The target is small nuclear ribonucleoprotein G: MSKSGQPPDLKKYMDLKLMIKLNANRVVVGVLRGFDQFMNLVLDNTMEISGNERTEIGMVVIRGNSVAMIEALEPVAPRAQ

The starting binder is a nanobody: QVQLVESGGGLVQPGGSLRLSCAASGFTISDDILTWVRQAPGKGPEWIATILSGSTTVYADSTKGRFTISRDNAKNTLYLQMTSLKPEDTALYYCARNDENQSVSKFYDYRGPGTQVTVSS

Here is the predicted structure of the unmutated complex.
């Protein structure tokens, strides 16, 4: 996450299923519905993954300071024709 | 002391419009993540819309296109503009502040008592 430079452009990930790795080895999977310049995220249909356990946690806000990695689990769509 | 107080609810006909207000005290809303939630009788809470830092807004599919979340930082007040109201929108509406100390915040550390919206003839 950029603290002193430009934030990552998350527009390409909108409405895609993402894996978000957080601090303390927490992992959530959900659909990106929004974000701001501080990498705060709103996810829908979110599942927290802990080892072999998966817990549905619904619509959540993810604090940008806790985000370690973001990975798309669906192809990032090319721009419309 | 943190307080959120909603107002603007009432009885409205289907197809009508209503603007809800959420007055905040004890904190400054400009930097917080704030959320509107509704709860109908016999149902669990339903997320409606969230405003993130700055002006970024996010909406649940059920209300996207009909409801608009906004805030007025000078008045320390959050708004929900509702249009094209349906009987299914009947619920207690409340605003909530997401816990800034949690990496993943499902909902609401602080909430107001809510304002009733009833959509009926």
């Amino acid at each position: 996450m950029s603290k002193s430079g430009q934030p990552p452009d998350l527009k390409k990930y909108m409405d895609l299923k993402l894996m978000i790795k957080l601090n303390a080895n927490r992992v959530v999977v959900g659909v990106l519905r929004g974000f701001d310049q501080f990498m705060n995220l709103v996810l829908d249909n979110t599942m927290e993954i802990s080892g072999n356990e998966r817990t549905e946690i619904g619509m959540v806000v993810i604090r940008g300071n806790s985000v370690a990695m973001i990975e798309a689990l669906e192809p990032v769509a090319p721009r419309a024709q | 002391q943190v307080q959120l107080v909603e107002s603007g609810g009432g009885l409205v006909q289907p197809g009508g419009s209503l603007r809800l207000s959420c007055a905040a005290s004890g904190f400054t809303i400009s930097d917080d993540i704030l959320t509107w939630v509704r709860q109908a009788p016999g149902k669990g809470p339903e997320w409606i819309a969230t405003i993130l830092s700055g002006s970024t807004t996010v909406y649940a599919d059920s209300t996207k296109g009909r409801f608009t979340i906004s805030r007025d930082n000078a008045k320390n007040t959050l708004y929900l503009q509702m249009t094209s109201l349906k009987p299914e929108d009947t619920a207690l509406y409340y605003c909530a502040r997401n816990d800034e100390n949690q990496s993943v915040s499902k909902f609401y550390d602080y909430r107001g008592p809510g304002t009733q919206v009833t959509v009926s003839s």

The site spans target strands bearing Val42 and Val61, and loops bearing Phe38, Met59 and Arg63. The binder's CDR2 covers target residues Arg33 to Asp36, while CDR3 pairs with the backbone of target Val61 and Arg63.

All structures and binding effects here are inferred by computation, not observed. Numbering is sequential along each chain, and residues belong to the binder unless assigned to the target. Each mutant is made from and compared with the reference, the best design so far.

## Mutant 1

Is the effect of T56I, V58Y and S105D on affinity positive, negative or null?

Prediction: Negative. Ile56 rests against target Asp36, and Tyr58 trades valine's contact with target Val42 for target Met14 and a hydrogen bond to target Phe35. Asp105 keeps its backbone pairing, but Asn98 loses its bond to target Arg63. The losses may outweigh the gains.

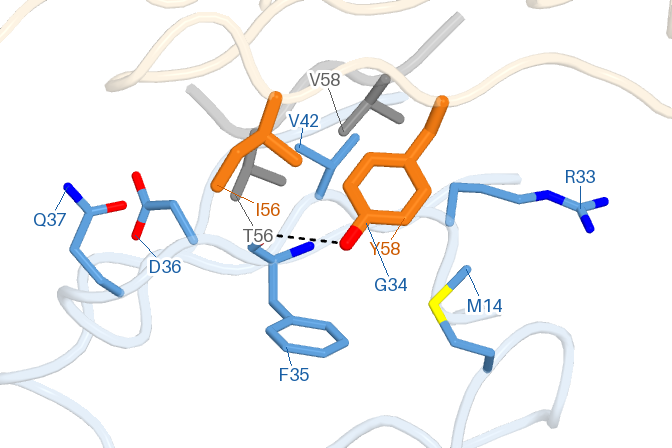
V58Y and T56I near target Met14, Phe35, Asp36 and Val42, with old side chains gray, new ones orange and target residues blue. Only one of the repeated predictions is pictured each time, with dashes for its possible hydrogen bonds; a bond that most other predictions lack is treated as absent in the text.

## Mutant 2

Is S105T neutral as far as binding goes?

Prediction: Yes, neutral. Threonine keeps serine's bond to target Val61, which uses only backbone atoms. Asn98 again loses its bond to target Arg63, apparently at little cost.

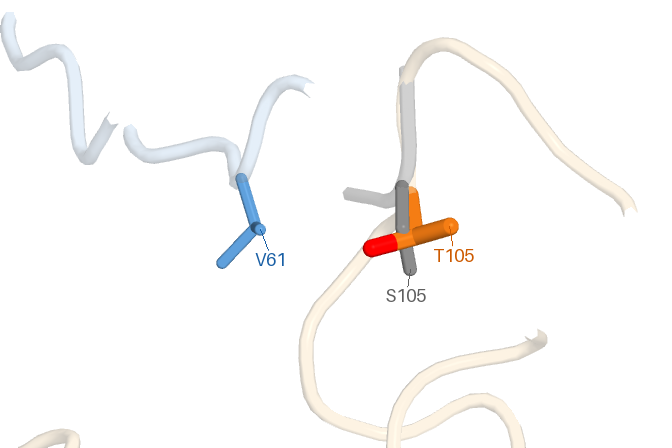
S105T beside target Val61.

## Mutant 3

Is the D99Q mutant expected to keep, gain or lose binding?

Prediction: Likely to keep it. Asp99 only grazes target Arg63, whereas Gln99 makes a backbone hydrogen bond with it. Val104 leaves target Ile62, perhaps offsetting this.

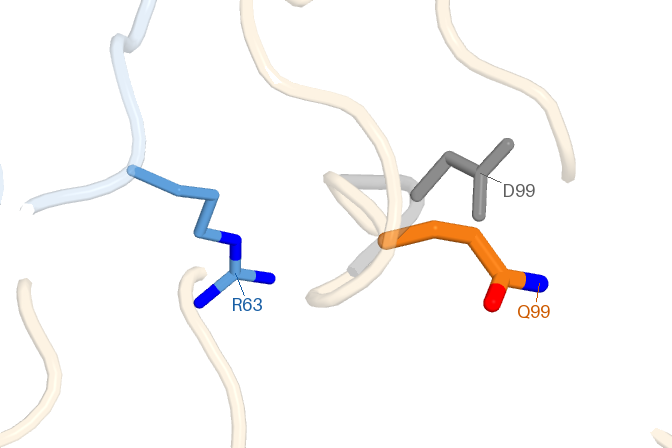
D99Q beside target Arg63.

## Mutant 4

Does the mutant with L52P, S103T and S105D bind more tightly or more loosely than the reference?

Prediction: Far more loosely. No reliable pose emerges, so the new contacts are unknown. Proline might disrupt Leu52's packing against target Phe35, Asp36 and Val42, but its effect is not isolated.

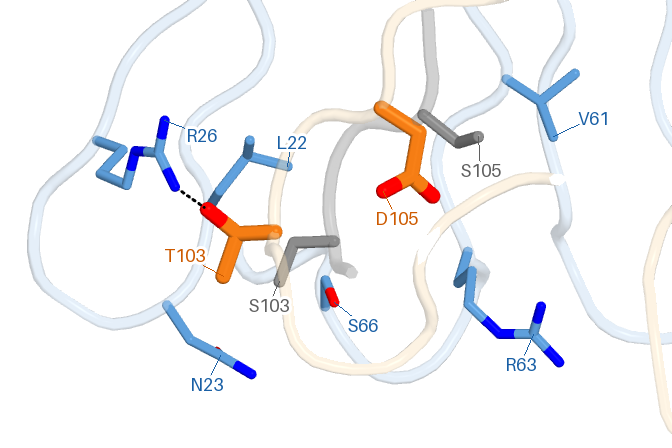
S103T and S105D near target Val61, Arg63 and Ser66.

## Mutant 5

Would E100P, S103P and F107M help or hurt the interaction?

Prediction: Help. Met107 settles against target Met59, which Phe107 only brushes. Pro103 keeps the backbone bond to target Arg63 and replaces serine's hydrogen bond to target Ser66 with packing. Pro100 stays peripheral, and Trp47 gains target Arg33. The prolines may stiffen CDR3 while flexible methionine fits its nonpolar neighbour. All three substitutions enter the reference.

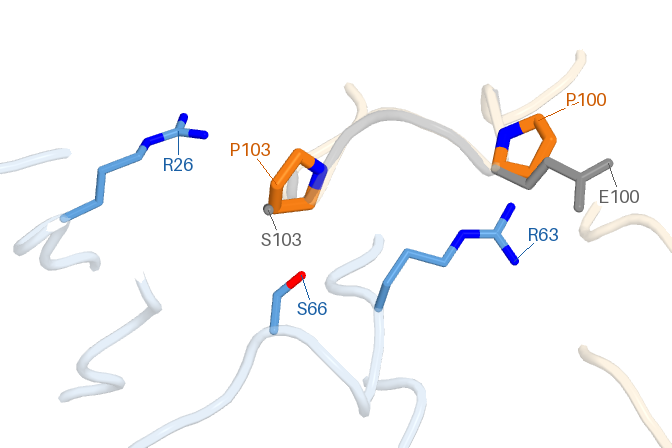
S103P and E100P near target Arg26, Arg63 and Ser66.

## Mutant 6

Do I33L, T56R and K106D raise, lower or preserve binding?

Prediction: They lower it. Leu33 lacks isoleucine's contact with target Val61, and the short Asp106 scarcely reaches target Ile57, where lysine's long chain rests. A new bond from Arg56 to the backbone of target Phe35 seems insufficient compensation.

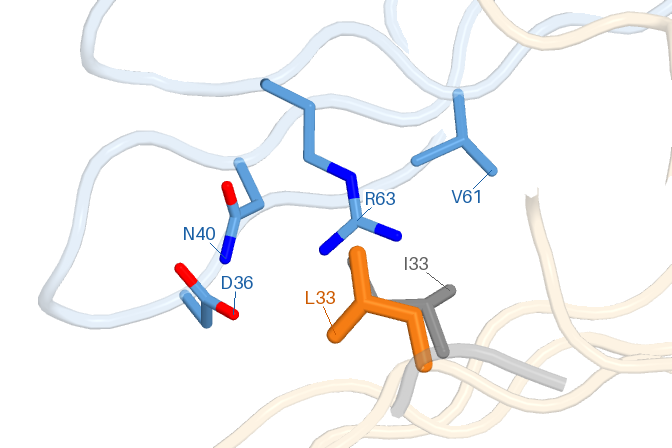
I33L near target Asn40, Val61 and Arg63.

## Mutant 7

Is the combined effect of I33S, S53V and S105E positive, negative or null?

Prediction: Null. Small Ser33 gives up isoleucine's packing, while Val53 retains target Asp36 and Phe38. Glu105 exchanges the backbone bond to target Val61 for a salt bridge with target Arg26, though near the like-charged target Glu48. Pro103 also loses its backbone bond, but new hydrogen bonds from Gly54 and Thr56 may restore the balance.

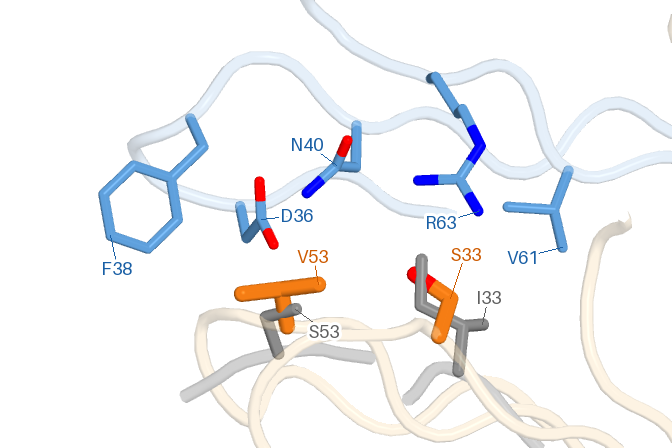
S53V and I33S near target Asp36, Phe38, Asn40 and Val61.

## Mutant 8

Are L52H, P100E and V104Y together a neutral change?

Prediction: No, they are highly detrimental. Without a dependable pose, contacts cannot say why. Polar histidine may suit Leu52's site poorly, and tyrosine may be too large where Val104 meets target Arg26, Val60 and Ile62.

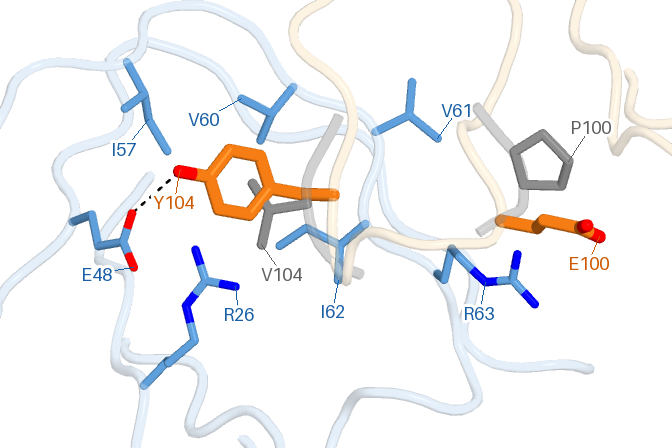
V104Y and P100E near target Arg26, Val60, Ile62 and Arg63.

## Mutant 9

Should the mutant with P103L, S105Y and M107I keep, gain or lose binding?

Prediction: Likely to lose a great deal. Leu103 and Tyr105 forfeit the backbone bonds to target Arg63 and Val61, respectively, suggesting that their bulk displaces CDR3. Ile107 still meets target Met59, and Asp32 gains a salt bridge with target Arg63, without rescuing the mutant.

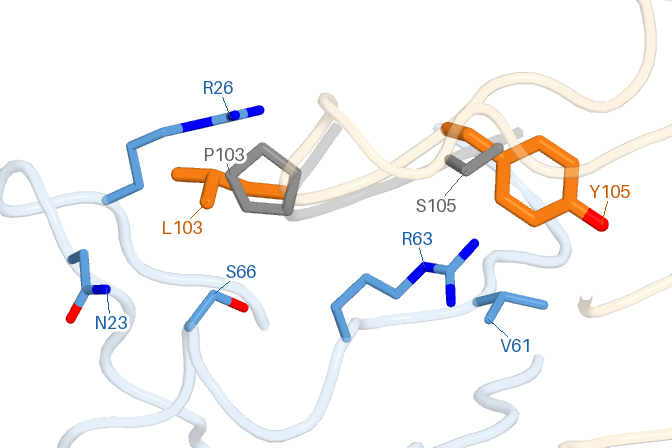
P103L and S105Y near target Val61, Arg63 and Ser66.

## Mutant 10

Does the N98H mutant bind more tightly or more loosely than the reference?

Prediction: More tightly. Histidine preserves asparagine's contact with target Val61 and backbone bond to target Arg63, and also reaches target Met59. Its broader ring probably covers this nonpolar patch better. His98 is carried forward.

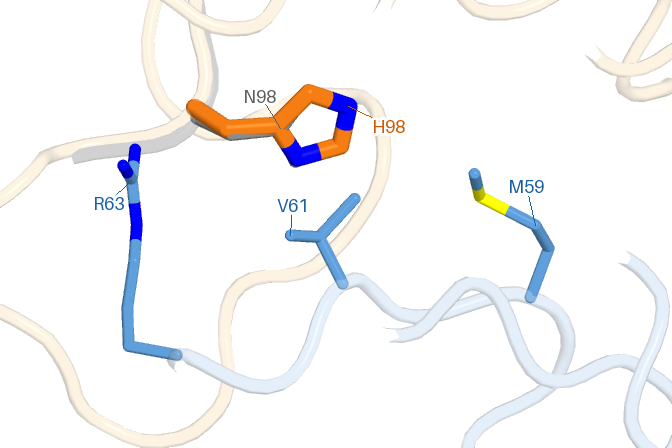
N98H near target Met59, Val61 and Arg63.

## Mutant 11

Would H98L, P100A and S105T help or hurt?

Prediction: Hurt, badly. Leu98 keeps target Val61 but loses target Met59 and Arg63, and Ile33, Thr50 and Pro103 also shed contacts. Ala100 remains peripheral and Thr105 stays paired. Removing histidine is a plausible cause, though losing proline's rigidity could contribute.

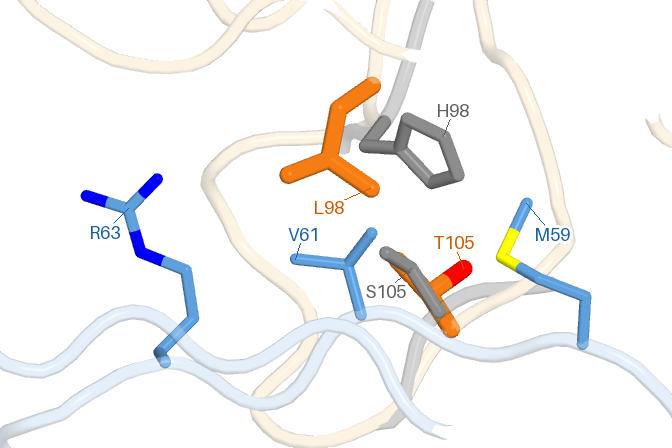
H98L and S105T near target Met59, Val61 and Arg63.

## Mutant 12

Do L52S, T56Y and K106V raise, lower or preserve binding?

Prediction: They lower it sharply. The binder cannot be placed with confidence. Shortening Leu52 and Lys106 might remove packing around target Val42 and Ile57, but that is conjecture.

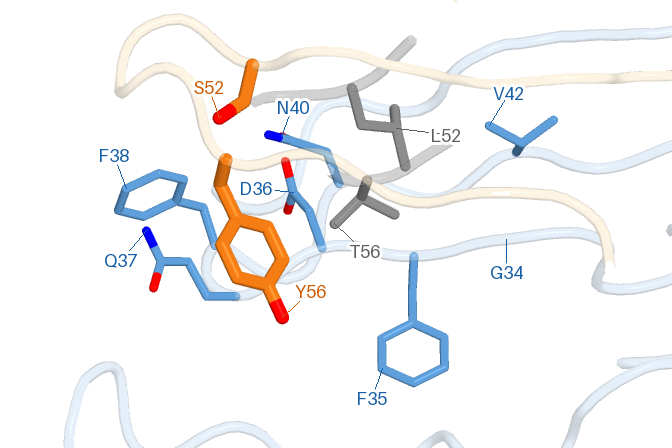
L52S and T56Y near target Phe35, Asp36 and Val42.

## Mutant 13

Is the effect of D32Y, H98I and P103I on affinity positive, negative or null?

Prediction: Negative. Tyr32 finds no lasting partner, Ile98 loses target Met59, and neither Ile98 nor Ile103 keeps its backbone bond to target Arg63. New contacts, including Ile103 with target Leu22, apparently fail to make up the difference.

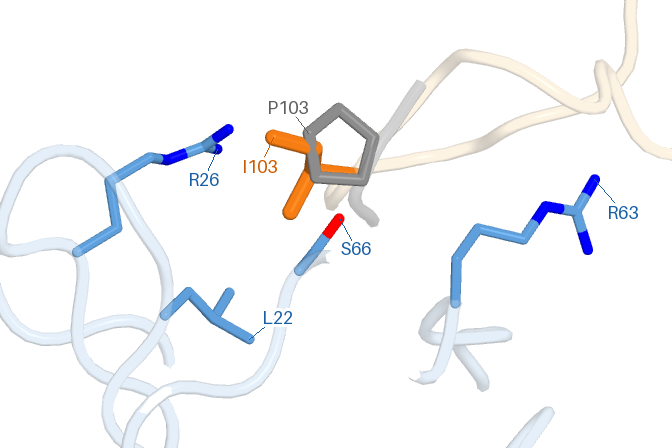
P103I near target Leu22, Arg63 and Ser66.

## Mutant 14

Is P103G a neutral change for binding?

Prediction: Yes, neutral. Glycine loses proline's packing against target Ser66 but keeps the backbone bond to target Arg63, which also gains a salt bridge from Asp32. The proline ring seems dispensable, though the reference retains it.

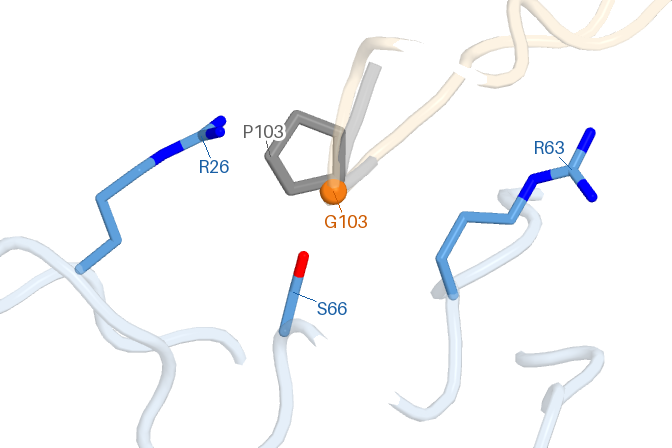
P103G near target Arg26, Arg63 and Ser66.

## Mutant 15

Is the V104L mutant expected to keep, gain or lose binding?

Prediction: Likely to lose binding. Valine touches target Arg26 and Val60, whereas leucine touches target Ile57, Val60 and Ile62. His98 leaves target Met59, and both His98 and Pro103 lose backbone bonds to target Arg63, although His98 forms another hydrogen bond there. The longer side chain probably shifts the loop.

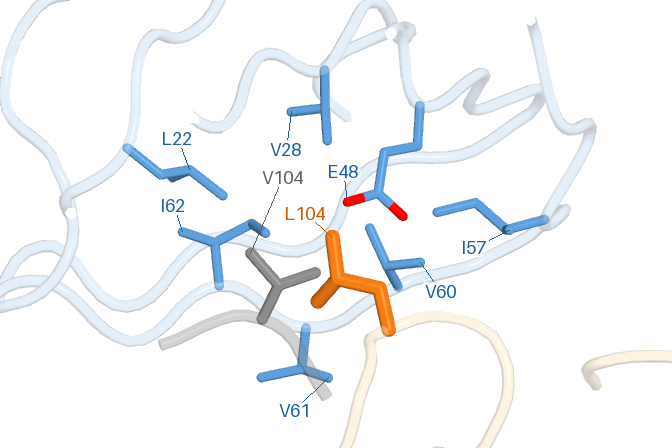
V104L near target Ile57, Val60 and Ile62, with the old binder laid onto the new pose.

## Mutant 16

With G54E, S55D and Y108D, is binding tighter or looser than in the reference?

Prediction: Tighter. Glu54 hydrogen-bonds to target Gln37, where glycine has no stable contact. Positions 55 and 108 lack steady partners before and after. The new bond is the visible explanation, but the added negative charge could also matter. All three substitutions join the reference.

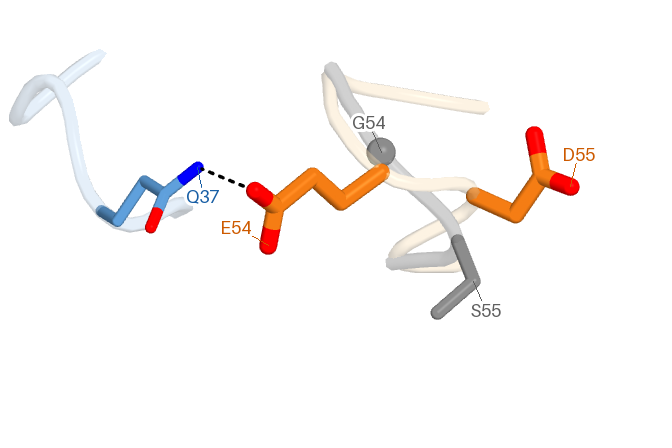
G54E and S55D near target Gln37.

## Mutant 17

Would I33L, E54L and S105I help or hurt the interaction?

Prediction: Hurt, severely. Leu54 touches target Gln37 but cannot supply glutamate's hydrogen bond, and Leu33 again misses target Val61. Ile105 keeps its backbone bond and adds packing on that valine, so the two leucines are plausible, though unproven, causes.

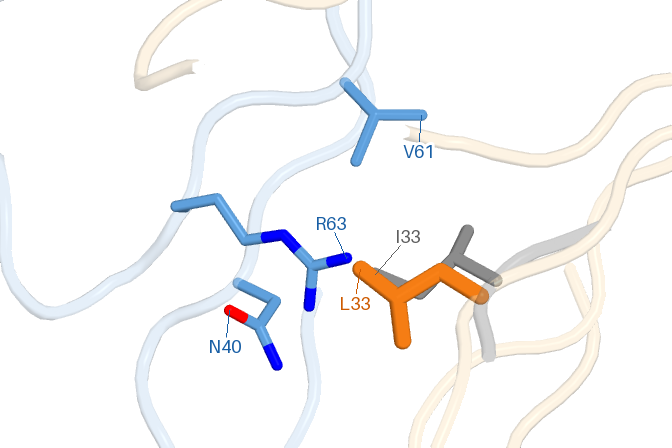
I33L near target Asn40, Val61 and Arg63.

## Mutant 18

Does L52F raise, lower or preserve binding?

Prediction: Lowers it. Phenylalanine adds target Gly34 and Asn40 to leucine's contacts, but neighbouring Ser53 loses its hydrogen bonding to target Asp36 and its packing against target Phe38. The larger ring appears to push Ser53 out of place.

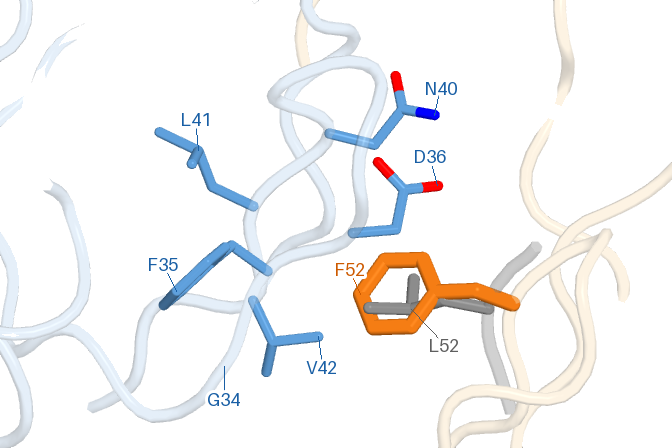
L52F near target Gly34, Phe35, Asp36, Asn40 and Val42.

## What the predictions favor

The best design is mutant 16, which carries G54E, S55D, N98H, E100P, S103P, F107M and Y108D and is predicted to bind far better than the start: QVQLVESGGGLVQPGGSLRLSCAASGFTISDDILTWVRQAPGKGPEWIATILSEDTTVYADSTKGRFTISRDNAKNTLYLQMTSLKPEDTALYYCARHDPNQPVSKMDDYRGPGTQVTVSS

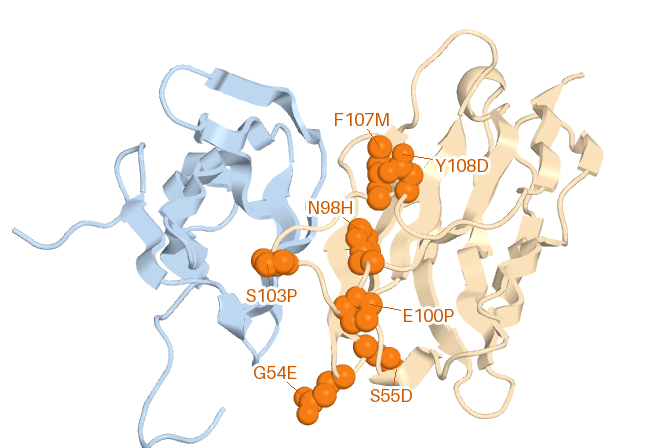
The final complex, with the target pale blue, the binder pale orange and side chains that differ from the start as orange spheres.

Around CDR2, the predictions favor moderately sized nonpolar side chains bordered by hydrogen bonds. Leu52 and Val58 join Trp47 and Thr50 around target Val42, while Ser53 and Glu54 bond to target Asp36 and Gln37. Leucine is the choice at 52, since every mutant replacing it fares worse, although only phenylalanine is tested alone. In CDR1, Ile33 reaches target Val61 where leucine does not.

In CDR3, they favor histidine at 98 and methionine at 107 against target Met59, compact valine at 104, and lysine's long chain at 106 against target Ile57. Proline or glycine at 103 and serine or threonine at 105 support backbone pairing with target Arg63 and Val61, though mutant 7 suggests that other bonds can compensate for its loss.

The predictions discourage extra bulk at 52 and 104, where added contacts come at the expense of neighbouring ones. They also disfavor leucine or isoleucine at 98 and 103, on the weaker evidence of combined substitutions.